Q: The target is the plasmid stabilization system protein from Gemmata: MKPVILHPEAETEIEDAADFYESRRTGYGERFRAEIEAALTQIGNVPTMFALHKGGPARRRLLNRFPFAVYFIERDAAAHVIAVVNQRRKPGYWLDRLNDV

The starting minibinder is: SEEEFIENLEAELDEAVENGEVDAVAAKYNEALMEMGEETSEELQLAAIDASFDAQDRADELKAQ

Computed backbone of the complex, before any changes:
Amino acid sequence: MKPVILHPEAETEIEDAADFYESRRTGYGERFRAEIEAALTQIGNVPTMFALHKGGPARRRLLNRFPFAVYFIERDAAAHVIAVVNQRRKPGYWLDRLNDV
Amino acid sequence: SEEEFIENLEAELDEAVENGEVDAVAAKYNEALMEMGEETSEELQLAAIDASFDAQDRADELKAQ
């Protein structure tokens, strides 16, 4: 099991999404965070189970109930989460974050 | 076609409540939402999330009986 490290901008994306859903439905923020935690656990356990997205350097984990994807890369010491992306955003806006990991 | 998306999701969720497959149906439709991308409205996303959790609540209630 590898440690999972979140890019600071990915942490912000999680917080913003949780706040958004909580503002729409009481309890949805907590449910969103729970799905994120489950995804991070799976990423730490078997990071190569998730396919590379469009042949790029990052892998993608889709959430079950919320239309978000967790993008991450596998490194020797850790898996690095680089983005938590709403489906309405264009993919790839986070690519320059790879320079930070 | 957003109306068709929700109608199909709700129909499959109704079956899933009875056969215990709510997670699988929700994940299938969430993957479809991700592939649609910018073409989907915020309202569609919320309606799909609402339908999935409503189905889960119904399934949980059946297990409690």

A: All structures and effects on binding here are model predictions, untested by experiment.

Q: Binder Gln45 meets target Pro67 and Asn86 through Arg88, and binder Gln56 hydrogen-bonds to target Arg65. Do Gln45 to Asn and Gln56 to Glu improve binding?

A: It appears not; little changes. Asn45 keeps Pro67 and Gln87, while Glu56 forms a salt bridge with Arg65, perhaps offsetting the shorter reach of Asn45. The start remains the working design.

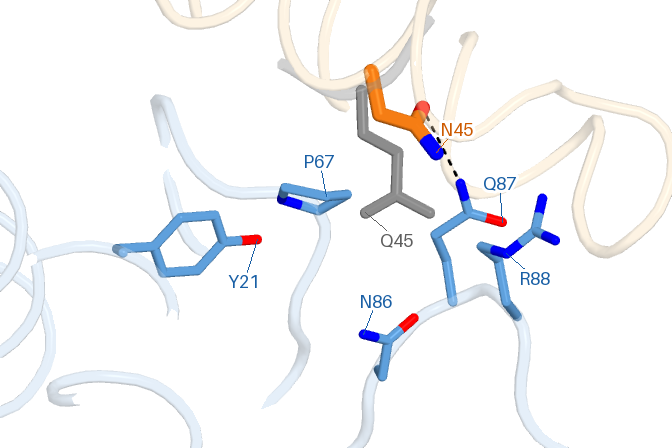
Gln45 to Asn near Pro67 and Gln87, with the old side chain gray, the new orange and target residues blue. Only one of the repeated predictions is pictured each time, with dashes for its possible hydrogen bonds; the text follows the consensus of the predictions, so the two can differ.

Q: How would binding shift with Asp23 to Glu and Glu38 to Val? Asp23 pairs with target Arg65; loop residue Glu38 only grazes the target.

A: It would probably not shift. Glu23 moves to target Asn64 and Val38 rests against Arg88, apparently an even trade.

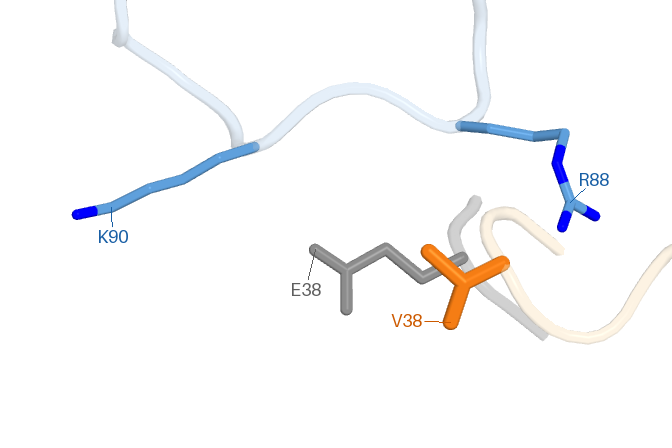
Glu38 to Val beside target Arg88 and Lys90.

Q: Say we make Asn30 to Ala and Leu33 to Phe in helix 2. Asn30 hydrogen-bonds to the target backbone at Leu63 and Phe66; Leu33 lies against Pro67. Gain, loss or no real change?

A: No real change is predicted. Ala30 loses those bonds, but Phe33 adds target Gln87 and the binder's Ala27 backbone bonds to Asn64, possibly compensating.

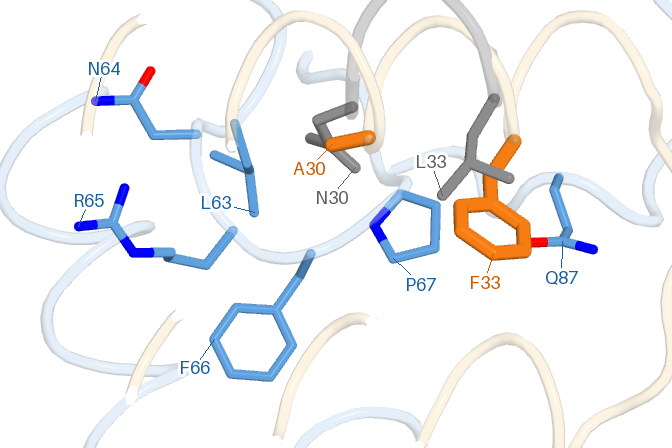
Asn30 to Ala and Leu33 to Phe along target Leu63 through Pro67.

Q: Do Asn30 to Ala, Ser41 to Asp, Gln45 to Met and Ser52 to Leu favour binding? Besides the Asn30 and Gln45 contacts, Ser41 brushes target Arg88 and Ser52's backbone bonds to Arg65.

A: They are predicted to neither help nor hurt. Met45 meets target Phe20, Tyr21 and Pro67, Ala30 and Leu52 touch Arg65, and Asp41 has no steady partner. Packing may replace the lost hydrogen bonds. The start still stands.

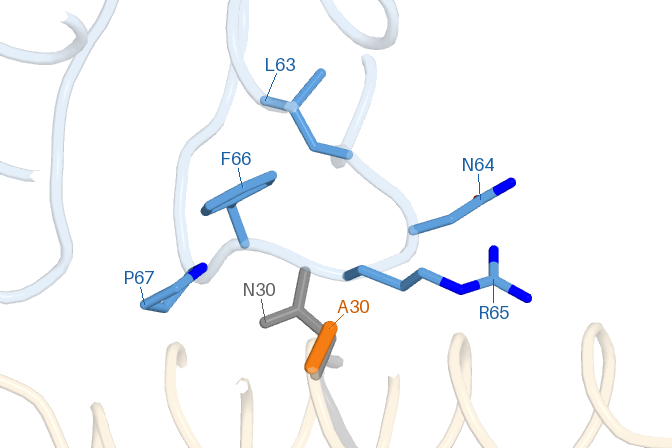
Asn30 to Ala near target Arg65.

Q: Do Ala27 to Ser, Met34 to Leu, Ala51 to Val and Gln56 to Leu damage binding? Ala27 skims target Asn64, Met34 contacts Leu62, Pro67, Phe68, Ala69 and Gln87, Ala51 is free, and Gln56 bonds to Arg65.

A: They don't; predicted binding improves, and this becomes the working design. Leu34 fits against target Pro67, Phe68, Asn86 and Gln87, its backbone bonding to Gln87. Ser27 makes a backbone bond with Asn64, Leu56 leans on Arg65, and Val51 stays free. Leucine may suit the largely nonpolar patch, though no edit is isolated.

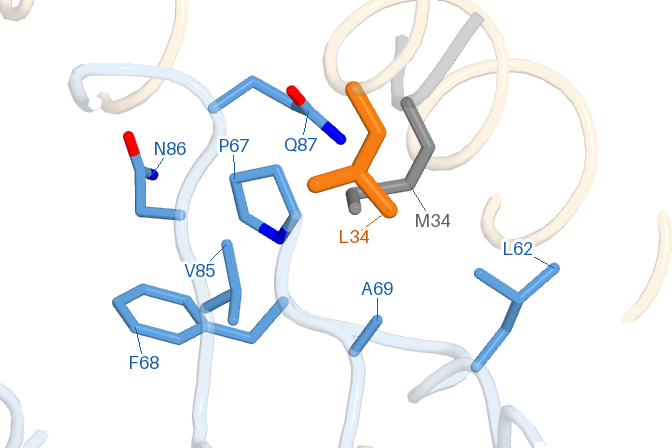
Met34 to Leu among target Pro67, Phe68 and Gln87.

Q: Could you tell me whether Ser27 to Ala and Leu34 to Met, reverting those new contacts with target Asn64 and around Phe68, improve affinity?

A: No, predicted affinity drops. Ala27 loses the backbone bond, and Met34 regains target Leu62 but gives up Asn86 and the bond to Gln87. At least one of Ser27 and Leu34 evidently matters, and both stay.

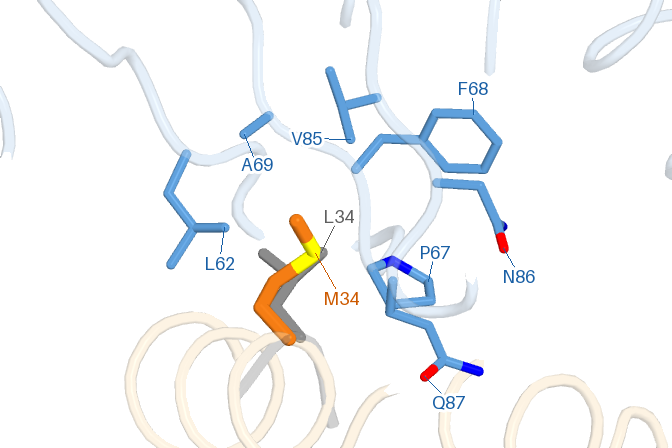
Leu34 to Met near target Leu62, Phe68 and Gln87.

Q: Is the binder improved by Asp23 to Glu, Asn30 to Val, Glu38 to Lys and Leu46 to Phe? Asp23 pairs with target Arg65, Asn30 now bonds to Asn64's backbone, Glu38 is peripheral, and Leu46 contacts Tyr21 and Arg24.

A: It appears not; binding worsens sharply. Glu23 keeps its salt bridge and Phe46 adds target Phe20, but Val30 packs without hydrogen bonding and Lys38 brings positive charge near Arg88. Either could contribute.

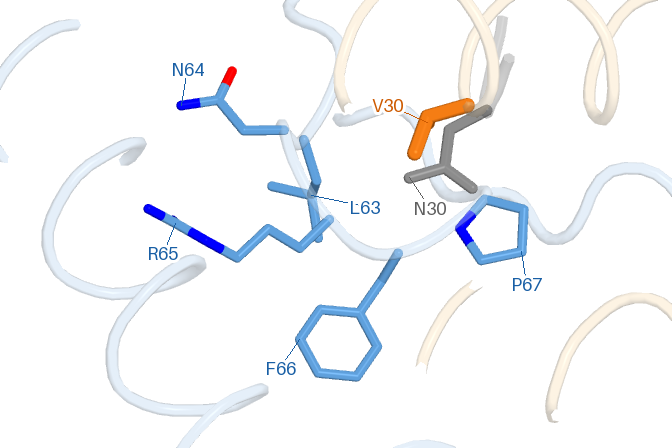
Asn30 to Val beside target Asn64, Arg65 and Phe66.

Q: How would binding shift with Leu34 to Ile, at the target's Phe68 patch, and Leu56 to Ile, against its Arg65?

A: It would likely weaken. Ile56 still touches Arg65, but Ile34 loses Asn86 and the backbone bond to Gln87. Isoleucine branches closer to the backbone, which may fit these helical positions less well.

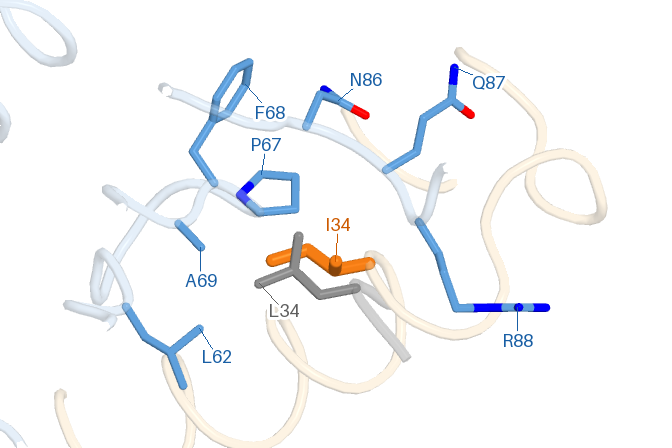
Leu34 to Ile near target Pro67, Phe68 and Gln87.

Q: Say we make Asn30 to Ser, Leu34 to Asp, Glu42 to Asp and Leu46 to Asp. These residues touch target Asn64, Phe68, Phe20 and Tyr21 respectively. Gain, loss or neither?

A: A large predicted loss. Ser30 bonds to target Leu63's backbone, and the aspartates pair with Arg60, Arg88 and Arg24. Those salt bridges apparently cannot replace the lost nonpolar packing.

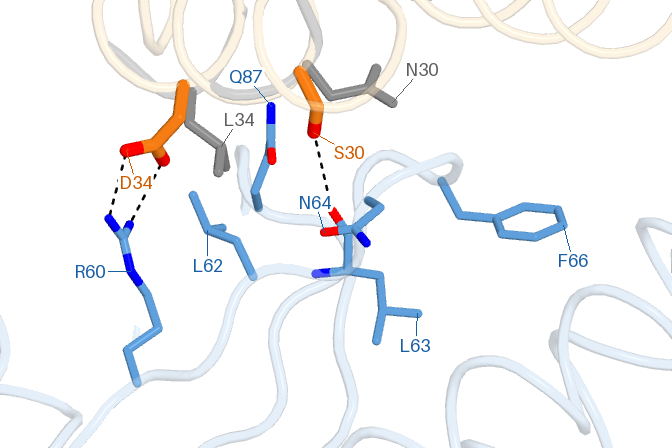
Leu34 to Asp and Asn30 to Ser near target Arg60 and Leu63.

Q: Do Leu33 to Ile, Leu34 to Lys, Ile49 to Tyr and Phe53 to Tyr favour binding? The leucines cover target Pro67; in helix 3, Ile49 and Phe53 share Tyr28 and Phe66.

A: They strongly disfavour predicted binding. No reliable bound arrangement emerges, so contacts cannot explain it. Adding charge and bulk to nonpolar positions is a plausible cause.

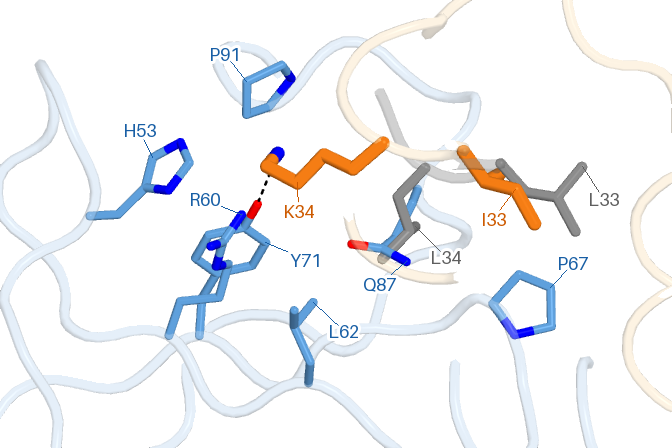
Leu34 to Lys and Leu33 to Ile near target Leu62, Pro67 and Gln87.

Q: Do Asn30 to Lys and Phe53 to Arg damage binding? Asn30 bonds to target Asn64, and Phe53 sits among Tyr28, Arg31, Arg65 and Phe66.

A: They do; predicted binding suffers badly, and the binder's placement is again uncertain. The target's arginines may repel both new positive charges.

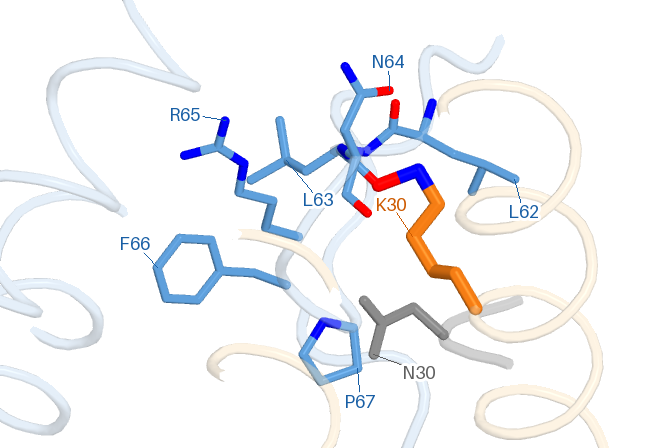
Asn30 to Lys by target Asn64 and Arg65.

Q: Does affinity improve with Gly37 to Ser, Glu42 to Asp, Asp50 to Thr and Phe53 to Leu? Gly37 skims target Gln87, Glu42 touches Phe20, Asp50 bonds to Arg25 and Tyr28, and Phe53 occupies that aromatic site.

A: No, predicted affinity drops steeply. Ser37 has no steady partner and Asp42 turns to target Arg88. Thr50 loses both bonds and Leu53 loses Phe66, probably loosening helix 3's hold.

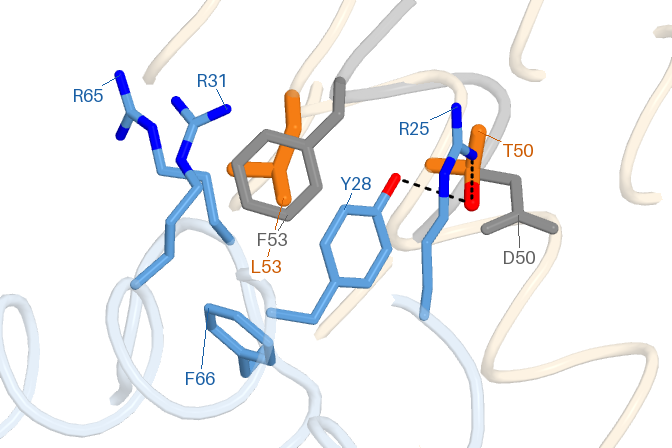
Phe53 to Leu and Asp50 to Thr near target Arg25, Tyr28 and Phe66.

Q: Is the binder improved by Ala26 to Leu and Thr40 to Val? Ala26 only grazes target Asn64, and loop residue Thr40 now has no lasting contact.

A: It appears so, by a wide margin, making this the working design. Leu26 lies against target Arg65, while Val40 packs against Gln87 and bonds through its backbone to Arg88. The binder's Glu38 also gains a backbone bond to Gln87. Nonpolar groups probably settle against these long side chains, though the edits' separate shares are unknown.

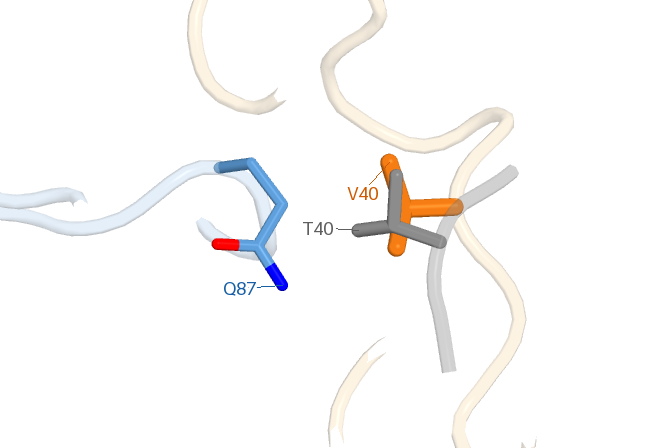
Thr40 to Val beside target Gln87.

Q: How would binding shift with Glu35 to Ile, Gln45 to Glu, Ile49 to Ala and Asp57 to Met? Here Glu35 pairs with target Arg60, Gln45 makes only glancing contact, Ile49 covers Phe20 and Tyr21, and Asp57 bonds to Arg25 and Tyr28.

A: It would likely weaken greatly. With no dependable complex to inspect, losing two salt bridges and the bulk of Ile49 is only a possible explanation.

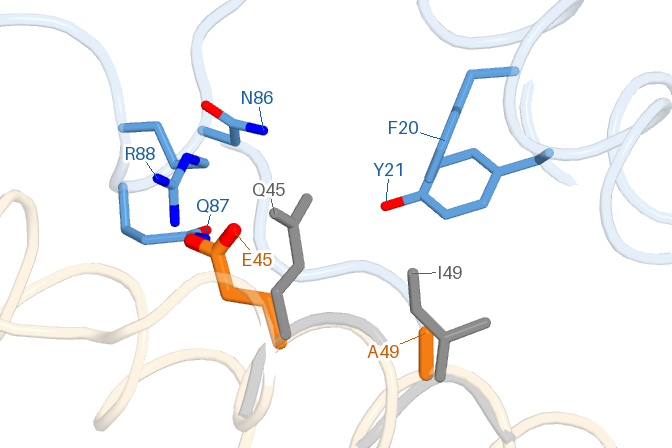
Gln45 to Glu and Ile49 to Ala, overlaid on the earlier pose near target Phe20 and Tyr21.

Q: Say we make Asn30 to Asp, Leu33 to Phe, Glu38 to Arg and Glu42 to Gln. Asn30 bonds to the target backbone at Asn64 and Arg65, Leu33 touches Pro67, Glu38 meets Gln87 and Lys90, and Glu42 brushes Arg88. Gain, loss or neither?

A: A large loss is predicted. Asp30 and Phe33 largely disengage, Gln42 stays marginal, and Arg38 approaches the like-charged target Lys54. Binder Leu34 also leaves Pro67 and Phe68. Phe33 was tolerated earlier, so the combination may be what dislodges helix 2.

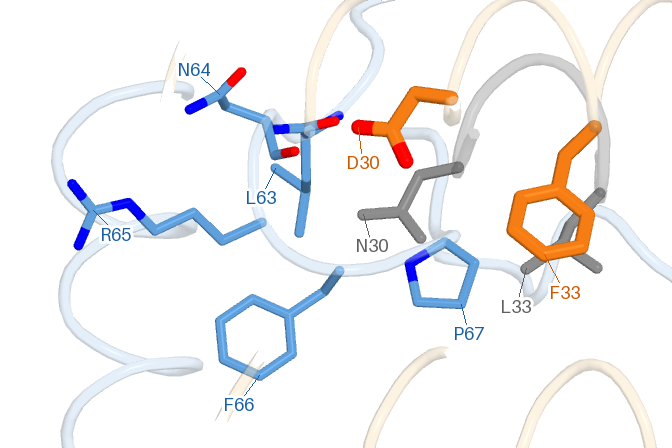
Asn30 to Asp and Leu33 to Phe along target Leu63 through Pro67.

Q: Do Asn30 to Leu, Phe53 to Tyr, Leu56 to Met and Asp60 to Asn favour binding? Asn30 holds those backbone bonds, Phe53 contacts target Tyr21, Arg25, Tyr28 and Phe66, Leu56 meets Tyr28 and Arg65, and Asp60 pairs with Arg31.

A: They markedly disfavour predicted binding. Leu30 packs without hydrogen bonds, Tyr53 leaves Tyr21 and bonds to the target's Glu35, Met56 loses Tyr28, and Asn60 loses its salt bridge. These losses probably add up.

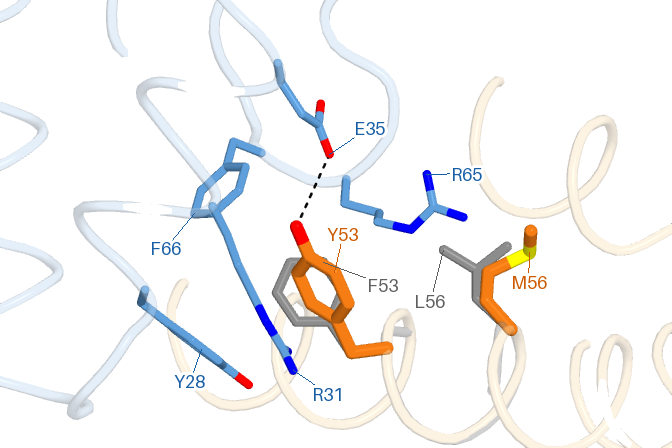
Phe53 to Tyr and Leu56 to Met near target Tyr28, Glu35 and Arg65.

Q: Which design is best overall?

A: The working design, carrying Leu26, Ser27, Leu34, Val40, Val51 and Leu56, is predicted to bind far better than the start: SEEEFIENLEAELDEAVENGEVDAVLSKYNEALLEMGEEVSEELQLAAIDVSFDALDRADELKAQ

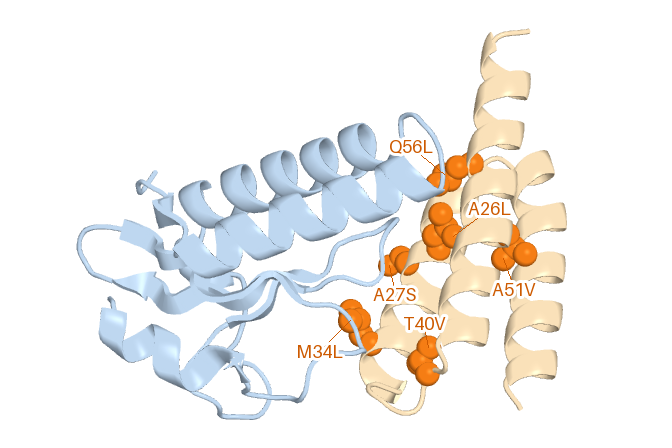
The final complex, target pale blue and binder pale orange, with changed side chains as orange spheres.

Q: What does this target want from a binder?

A: The predictions favour nonpolar packing ringed by acidic residues. Binder Leu33 and Leu34 cover the target's Pro67 patch, Ile49 and Phe53 meet its aromatic residues, Leu26 and Leu56 flank Arg65, and Val40 holds Gln87. Asn30 bonds to the target backbone, although alanine was tolerated early on. Binder Asp23, Glu35, Asp50, Asp54, Asp57 and Asp60 pair with target arginines.

The predictions argue against positive charge at binder positions 30, 38 and 53, any charge at 34, and replacing Ile49 or Phe53. Since every edit came with others, these preferences remain inferences.